# Side-chain edits in a minibinder against ribosomal protein bL9

The target was the bacterial large ribosomal subunit protein bL9.

Target sequence: MKVILKEDVKNLGKMGDIMNVAEGYARNFLLPKKLAVEALTENIKALEHQKKIIQEKAKKVKKTSQDLADRVSSLTLAIKAKAGEEDKLFGSITSMDIAAALKNEGIDIDKKKISLEEPIKRLGSYAVTVKIHSDITAQLNITVVAE

Starting minibinder sequence: GSRRRRRRRRRRREEEEEEEEEEAREQMMNQMLQAIIEEAIQMIEGGASEEVVLEFAQLRFILALKILAAMQ

Folding the sequences together gives this model.
Amino acid sequence: MKVILKEDVKNLGKMGDIMNVAEGYARNFLLPKKLAVEALTENIKALEHQKKIIQEKAKKVKKTSQDLADRVSSLTLAIKAKAGEEDKLFGSITSMDIAAALKNEGIDIDKKKISLEEPIKRLGSYAVTVKIHSDITAQLNITVVAE
Amino acid sequence: GSRRRRRRRRRRREEEEEEEEEEAREQMMNQMLQAIIEEAIQMIEGGASEEVVLEFAQLRFILALKILAAMQ
């Protein structure tokens, strides 16, 4: 008999395990003590249906996120800043400033998703990592230029 | 006679009640599964990984089975 464990059972398995057990063991111990439920065909089908829906949605979101990552990676973001001697900025460029510049390019990304080890303090070219999705990142090329 | 007719009606009524209870449990299970799917979709849209979402949905499925077993 196939069963799904509803809780950890000593010397048998952990909560959520699906296994074959002797019918007498299931019918006289596991099921009456509510330690397991019978893995009926319809319960297995319902679980697989739920998994399929989730996987299909995850695939669509991953594709959209990959397309966004490709767009970000192909972009060179120009940020204008006031600079003094030796290309030193009067202030700095933070992840907030980068997010705002991305928004002006039609890309709406939370500043918390932009990895900036330290604020940018000089003119030049920089690369920062942008987290698009849990497993998808992009490298954003930034050029800080004088106003 | 009347004893035999009374036993037949009582048995039939008990069978109908069991069928109604089975349908109610099935409908409640379907409602809980739909809620799990909707929540899982929101998690994916919010940036959760497929692995995390699938583990969440499986735990919620087992919980739904526990809830239905407790209603017996």
């Amino acid at each position: 008999m196939k069963v799904i464990l509803k809780e950890d059972v000593k010397n048998l398995g952990k909560m959520g395990d699906i296994m074959n057990v002797a019918e007498g063991y299931a019918r006289n111990f596991l099921l009456p003590k509510k330690l397991a439920v019978e893995a009926l065909t319809e319960n297995i089908k319902a679980l697989e249906h739920q998994k399929k829906i989730i996987q299909e949605k995850a695939k669509k979101v991953k594709k959209t996120s990959q397309d966004l990552a490709d767009r970000v990676s192909s972009l060179t973001l120009a940020i204008k800043a006031k600079a003094g001697e030796e290309d030193k900025l009067f202030g700095s460029i933070t992840s907030m400033d980068i997010a705002a510049a991305l928004k002006n390019e039609g890309i709406d990304i939370d500043k918390k998703k932009i990895s900036l080890e330290e604020p940018i303090k000089r003119l030049g070219s920089y690369a920062v990592t942008v987290k698009i999705h849990s497993d998808i990142t992009a490298q954003l090329n930034i050029t800080v230029v004088a106003e | 006679g009347s004893r035999r007719r009374r036993r037949r009606r009582r048995r039939r009524r008990e069978e109908e009640e069991e069928e109604e209870e089975e349908e109610a449990r099935e409908q409640m299970m379907n409602q809980m599964l739909q809620a799990i799917i909707e929540e899982a979709i929101q998690m994916i849209e919010g940036g959760a990984s497929e692995e995390v979402v699938l583990e969440f949905a499986q735990l919620r499925f087992i919980l739904a089975l526990k809830i239905l077993a407790a209603m017996q």

Binding was never measured; all structures and outcomes were computational predictions.

## 1. Binder positions 33, 57, 61 and 66

With Leu33Tyr, Ala57Leu, Phe61Gln and Lys66Leu, the binder was predicted to perform far worse than the starting sequence, which remained the working design. In the binder's second helix, Phe61 had rested against target Asn43, Ala46 and Leu47, Ala57 against target Gln50, and Lys66 against target Lys6. The edited binder could not be placed reliably, although polar glutamine was plausibly a poor substitute for the aromatic ring.

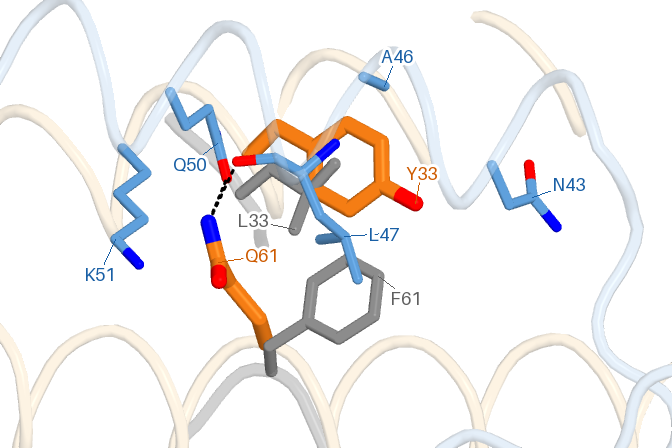
Binder edits Phe61Gln and Leu33Tyr near target Asn43, Leu47 and Gln50, with old side chains gray, new ones orange and target residues blue. In every panel, a dashed line is a polar contact in that particular model; the text goes by what most predictions agree on, which may be fewer bonds.

## 2. Binder positions 26, 37, 41 and 48

For the design carrying Glu26His, Ile37Arg, Ile41Asp and Ala48Leu, predicted binding deteriorated. In the binder's first helix, Ile37 had covered target Gln50 and Ile53, while Ile41 lay along target Lys57. No dependable complex emerged, but placing charges where hydrocarbon had packed may have been costly. The other edited positions had made little or no contact.

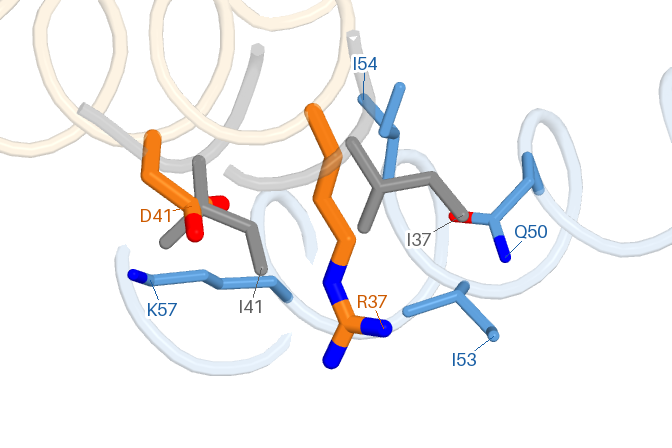
Binder edits Ile37Arg and Ile41Asp beside target Gln50, Ile53, Ile54 and Lys57.

## 3. Binder positions 36, 53, 54 and 65

The Ile36Val, Val53Ile, Leu54Val and Leu65Val design looked like a large step backward in the prediction. Binder Val53 had touched target Ile54, and binder Leu54 had spanned target Lys51, Ile54 and Gln55. The new arrangement was uncertain. Valine is shorter than leucine and less favorable in helices, so these conservative edits may have cost both reach and stability.

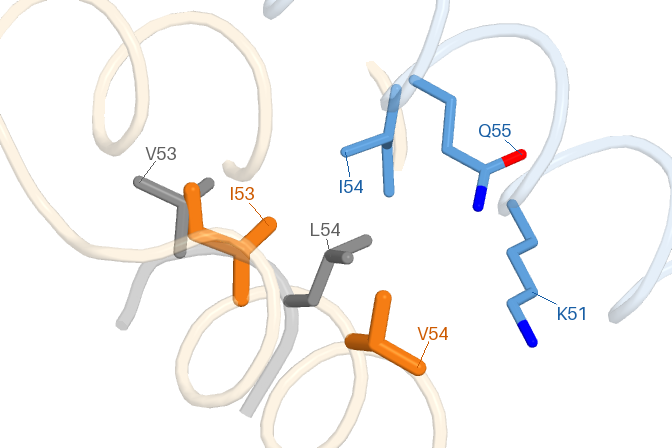
Binder edits Leu54Val and Val53Ile beside target Lys51, Ile54 and Gln55.

## 4. Binder positions 26, 44, 48 and 61

Glu26Arg, Ile44Met, Ala48Leu and Phe61Tyr gave a form predicted to perform much worse than the working design. Binder Ile44 had fitted against target Ile54, Lys57, Ala58 and Val61. A longer methionine there, or an added hydroxyl on the ring at binder position 61, might have disturbed the fit, but without a credible pose neither idea could be checked.

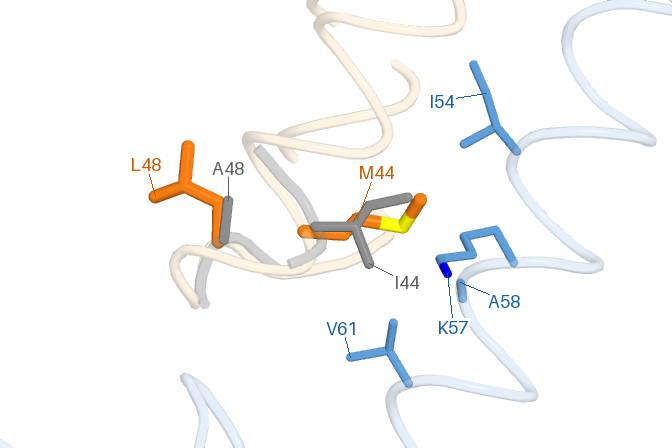
Binder edits Ile44Met and Ala48Leu, with target Ile54, Lys57, Ala58 and Val61.

## 5. Binder positions 47, 54, 57 and 66

After Gly47Thr, Leu54Gln, Ala57Asn and Lys66Glu, modelled binding deteriorated sharply. Binder Leu54 and Ala57 had presented nonpolar surfaces to the target helix between Gln50 and Gln55. The variant had no well-defined placement; the amides may have suited this surface poorly, and threonine may have strained the binder's loop.

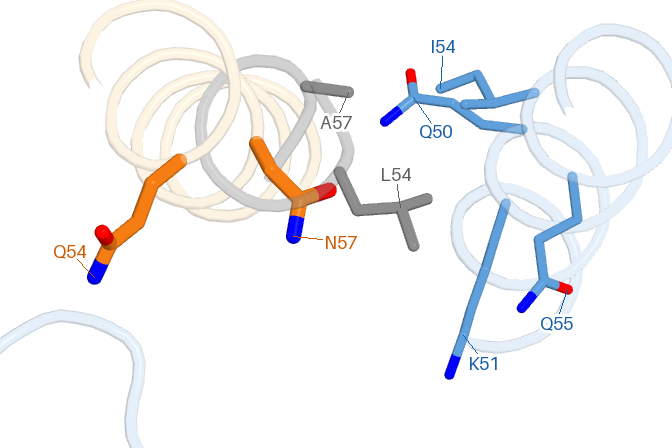
Binder edits Leu54Gln and Ala57Asn, overlaid on the earlier design's pose, near target Gln50, Lys51, Ile54 and Gln55.

## 6. Binder positions 44, 57, 58 and 59

The combination of Ile44Val, Ala57Trp, Gln58Leu and Leu59Arg looked like an improvement in the prediction and became the working design. Whereas binder Ala57 had reached only target Gln50, tryptophan spread across target Leu47, Gln50, Lys51 and Ile54 and hydrogen-bonded to Gln50. Binder Leu58 settled on target Met15 and Gly16, where glutamine had made only marginal contact, and binder Arg59 newly reached Met15.

The smaller binder Val44 gave up target Ile54 but retained Lys57, Ala58 and Val61. Elsewhere, binder Leu33 gained a backbone hydrogen bond to target Gln50 and binder Ile37 reached target Ile54, while binder Val53 and Leu54 lost contacts. Broader nonpolar coverage plausibly explained the gain, though no edit was isolated.

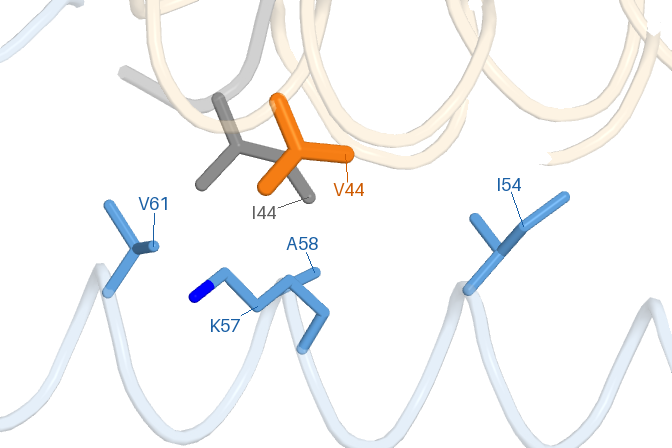
Binder edit Ile44Val beside target Ile54, Lys57, Ala58 and Val61.

## 7. Binder positions 41, 49, 50 and 54

Carrying Ile41Val, Ser49His, Glu50Arg and Leu54Phe, the binder was predicted to fare far worse than the working design. Binder Glu50 had hydrogen-bonded to target Gln55 and lain against Ala58, while binder Leu54 met target Ile54. No trustworthy pose resulted. Arginine may have been unwelcome beside this lysine-rich target helix, and phenylalanine may have been too bulky.

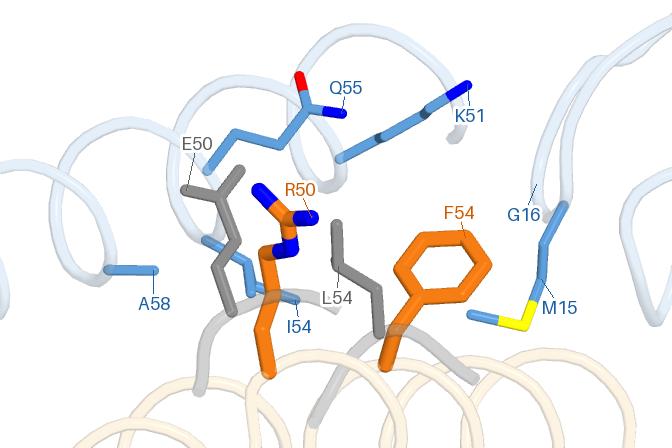
Binder edits Leu54Phe and Glu50Arg near target Lys51, Ile54, Gln55 and Ala58.

## 8. Binder positions 33, 36, 40 and 66

For the Leu33Phe, Ile36Val, Ala40Met and Lys66Met design, expected binding fell steeply. Methionine removed the like-charge pairing of binder Lys66 with target Lys6, yet the complex could not be modelled with confidence. Binder Ala40 had sat directly against target Ile54, where a long side chain may have lacked room.

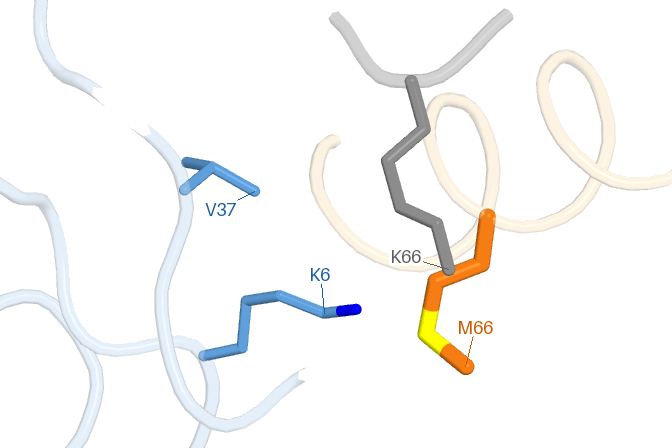
Binder edit Lys66Met, superimposed on the earlier design's pose, near target Lys6 and Val37.

## 9. Binder positions 22, 37, 56 and 66

The design with Glu22Met, Ile37Leu, Phe56Trp and Lys66Glu emerged as a large predicted advance and became the working design. Where binder Lys66 had faced the like charge of target Lys6, glutamate formed a salt bridge with it and also touched target Val37. Binder Leu37 preserved the packing on target Gln50, Ile53 and Ile54, and binder Leu54 regained target Gln55. Binder positions 22 and 56 made no lasting contact before or after.

Charge reversal was the most apparent explanation, but it was not tested alone, and the same edit had not rescued design 5.

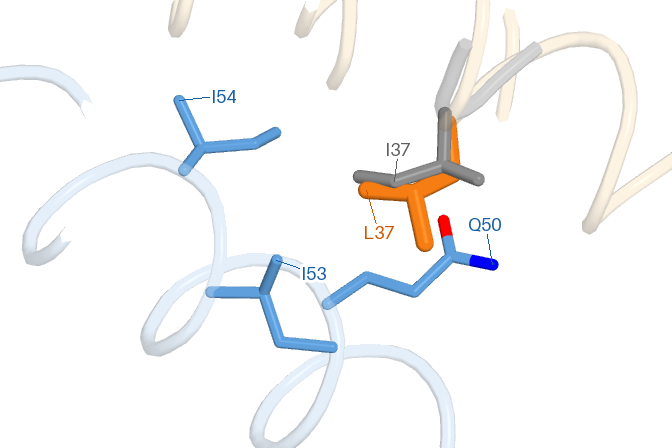
Binder edit Ile37Leu beside target Gln50, Ile53 and Ile54.

## 10. Binder positions 40, 57, 62 and 65

With Ala40Val, Trp57Phe, Ile62Leu and Leu65Asn, predicted performance dropped far below that of the working design. Binder Ile62 had lain on target Ile4, Lys6 and Val37, and binder Leu65 on target Asn43. The new pose was unresolved. Phenylalanine lacked the ring nitrogen through which binder Trp57 could hydrogen-bond to target Gln50, and valine may have crowded target Ile54.

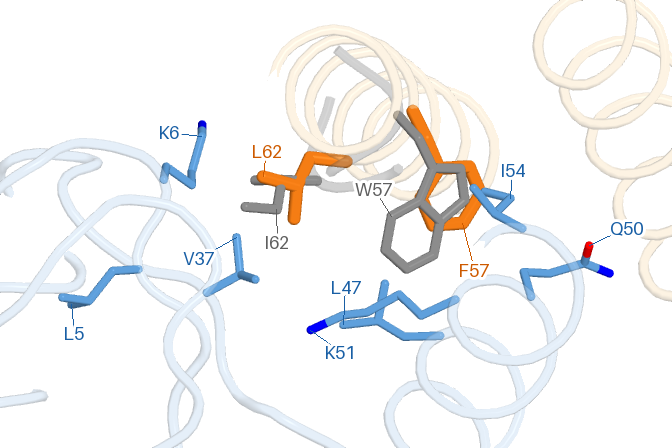
Binder edits Trp57Phe and Ile62Leu near target Lys6, Val37, Leu47, Gln50 and Ile54.

## 11. Binder positions 33, 54, 61 and 66

Following Leu33Phe, Leu54Pro, Phe61Leu and Glu66Ala, computed binding worsened greatly, and no reliable complex was obtained. Alanine could not maintain the salt bridge to target Lys6, and leucine offered less surface than binder Phe61 had laid on target Ala46, Leu47 and Gln50. Proline, lacking a backbone hydrogen-bond donor, may also have distorted the second helix.

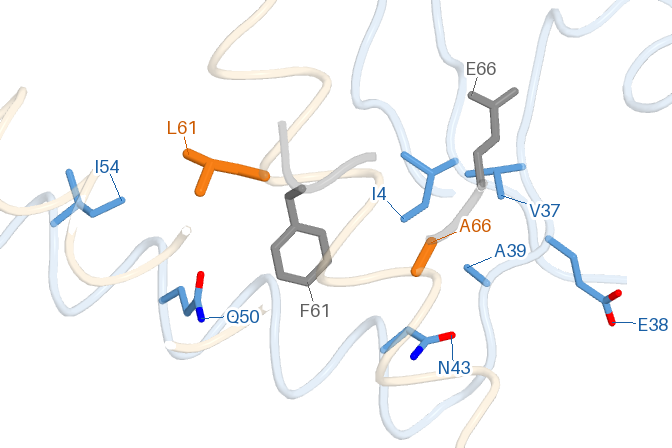
Binder edits Phe61Leu and Glu66Ala, laid onto the earlier design's pose, near target Ile4, Val37, Asn43 and Gln50.

## 12. Binder positions 45, 57, 65 and 66

The Glu45Leu, Trp57Arg, Leu65Asn and Glu66Met design appeared to be a major setback in the model. Binder Glu45 and Glu66 had formed salt bridges with target Lys57 and Lys6, respectively, and neither replacement could do so. Arginine also put positive charge where tryptophan had touched target Lys51. Poorer charge matching was a reasonable inference, though the placement was uncertain.

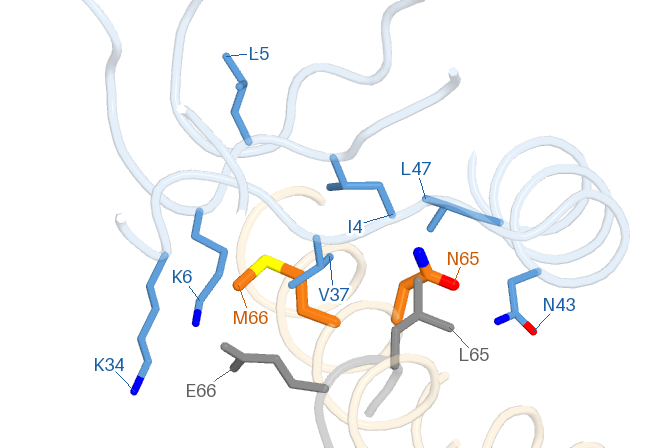
Binder edits Glu66Met and Leu65Asn near target Ile4, Lys6, Val37 and Asn43.

## 13. Binder positions 37, 57, 58 and 62

The form bearing Leu37Gly, Trp57His, Leu58Phe and Ile62Val was predicted to perform on a par with the working design, which was retained. Binder Gly37 only grazed target Gln50, and binder Val62 kept just target Val37. Binder His57 lost target Leu47 and Lys51 but preserved the Gln50 hydrogen bond and the Ile54 contact.

Meanwhile, binder Phe58 extended beyond target Met15 and Gly16 to Ile4 and Leu47. Its larger ring may have compensated by covering surface that the smaller residues had vacated.

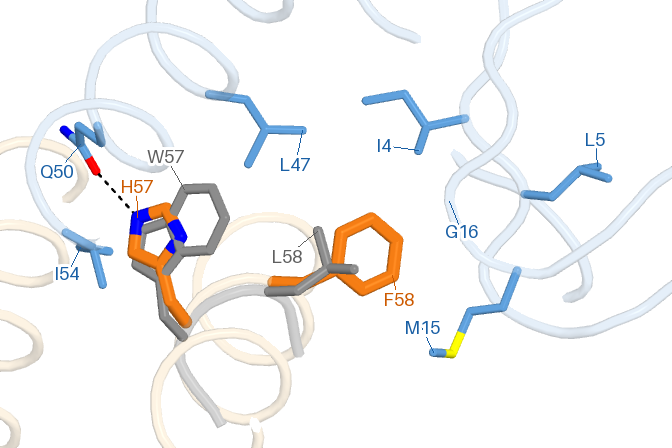
Binder edits Trp57His and Leu58Phe among target Ile4, Met15, Gly16, Leu47, Gln50 and Ile54.

## 14. Binder positions 37, 47, 50 and 61

For the Leu37Ser, Gly47Lys, Glu50Thr and Phe61Lys design, predicted binding declined severely. In the binder's loop, Lys47 gained packing on target His133 and backbone hydrogen bonds with Ser134, while binder Thr50 still met target Ala58. However, binder Lys61 retained only target Leu47, binder Ser37 scarcely reached target Gln50, and binder Leu33 and Trp57 lost their hydrogen bonds to Gln50. Peripheral gains apparently could not offset these central losses.

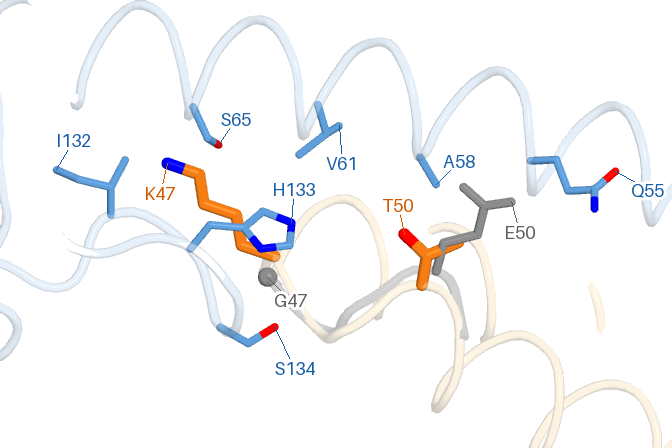
Binder edits Gly47Lys and Glu50Thr near target Gln55, Ala58, His133 and Ser134.

## 15. Binder positions 37, 61, 65 and 66

Taken together, Leu37Pro, Phe61Gln, Leu65Asn and Glu66Ile amounted to a large predicted step backward. Amides replaced the nonpolar groups that had covered target Asn43, Ala46 and Leu47, isoleucine could not pair with the charge of target Lys6, and proline threatened the binder's first helix. With no convincing pose, these possible causes remained inseparable.

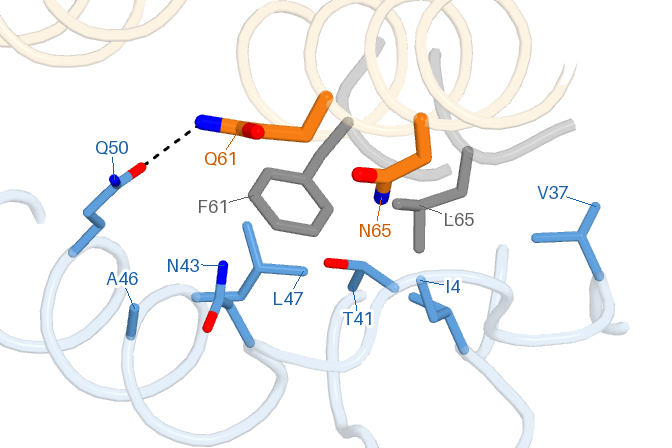
Binder edits Leu65Asn and Phe61Gln near target Val37, Asn43, Ala46, Leu47 and Gln50.

## 16. Binder positions 29, 37, 57 and 65

The Met29Tyr, Leu37Ser, Trp57Leu and Leu65His form was expected to perform much worse than the working design. Binder Tyr29 packed on target Asn43, binder Ser37 hydrogen-bonded to target Gln50, and binder His65 bonded to the backbone of target Glu38. Yet binder positions 37 and 57 both lost target Ile54, Leu57 made no hydrogen bond to target Gln50, and binder Phe61 shifted away from target Ala46 and Gln50. The new polar contacts seemingly did not replace that central fit.

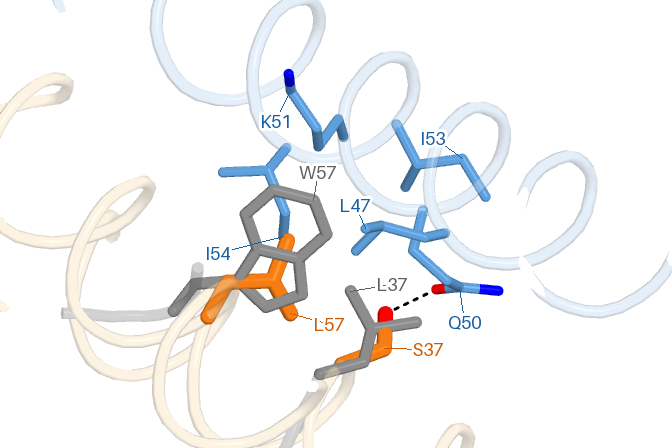
Binder edits Trp57Leu and Leu37Ser beside target Leu47, Gln50, Lys51, Ile53 and Ile54.

## 17. Binder positions 50, 54, 61 and 62

With Glu50Arg, Leu54Phe, Phe61Pro and Ile62Val, modelled binding deteriorated drastically, leaving no dependable pose. Proline removed the ring that had rested on target Ala46, Leu47 and Gln50 and may have kinked the second helix. The first two edits had also featured in the unfavorable design 7, whereas Ile62Val had been tolerated in design 13.

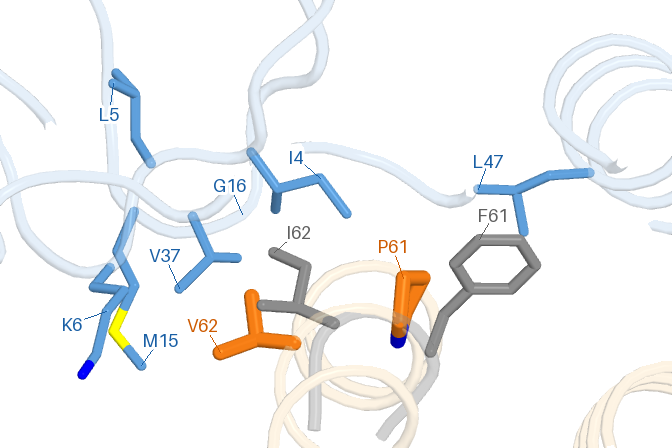
Binder edits Ile62Val and Phe61Pro near target Ile4, Lys6, Val37 and Leu47.

## 18. Binder positions 50, 58, 59 and 61

The Glu50Leu, Leu58Tyr, Arg59Trp and Phe61Met design looked like a large regression in the prediction. Binder Leu50 added contact with target Gln55, and binder Trp59 retained target Met15. Binder Tyr58, however, left target Met15 and Gly16 and hydrogen-bonded to Lys51, while binder Met61 kept only target Leu47. Since phenylalanine had been tolerated at position 58, the hydroxyl or the accompanying loss of binder Phe61 seemed likelier causes than ring size.

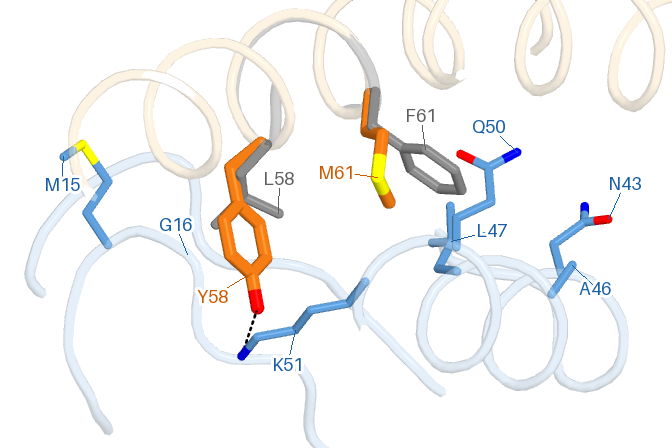
Binder edits Leu58Tyr and Phe61Met near target Met15, Gly16, Ala46, Leu47 and Lys51.

## The best design and the target's preferences

Design 9 was the best overall, with a confidently modelled interface and predicted binding far better than that of the start. It carried Glu22Met, Ile37Leu, Ile44Val, Phe56Trp, Ala57Trp, Gln58Leu, Leu59Arg and Lys66Glu.

Final sequence: GSRRRRRRRRRRREEEEEEEEMEAREQMMNQMLQAILEEAIQMVEGGASEEVVLEWWLRRFILALEILAAMQ

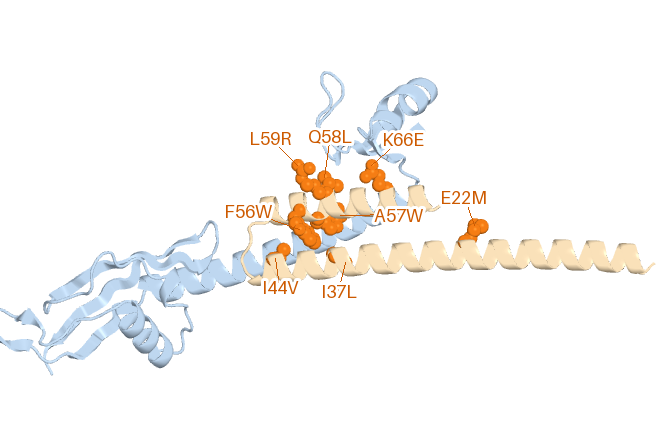
The final complex, with the target pale blue, the binder pale orange and side chains differing from the start shown as orange spheres.

Because edits always came in groups, preferences at single positions remained inferences. The predictions favored largely nonpolar coverage of the target helix from Asn43 to Val61, supplied by binder Leu37, Ala40, Ile41, Val44, Leu54, Trp57, Phe61 and Leu65. Binder position 57 suited a ring able to hydrogen-bond to target Gln50: tryptophan, or histidine alongside Phe58. Leucine or phenylalanine at binder position 58 covered target Met15 and Gly16, and isoleucine or valine at 62 met target Val37. At the edges, the predictions favored glutamates at binder positions 45 and 66, opposite target Lys57 and Lys6.

Every design that replaced binder Glu50, Leu54, Phe61 or Leu65, enlarged Ala40, or put proline in a helix was predicted to be much worse. The predictions also argued against removing the salt bridges, or trading central packing for scattered polar contacts.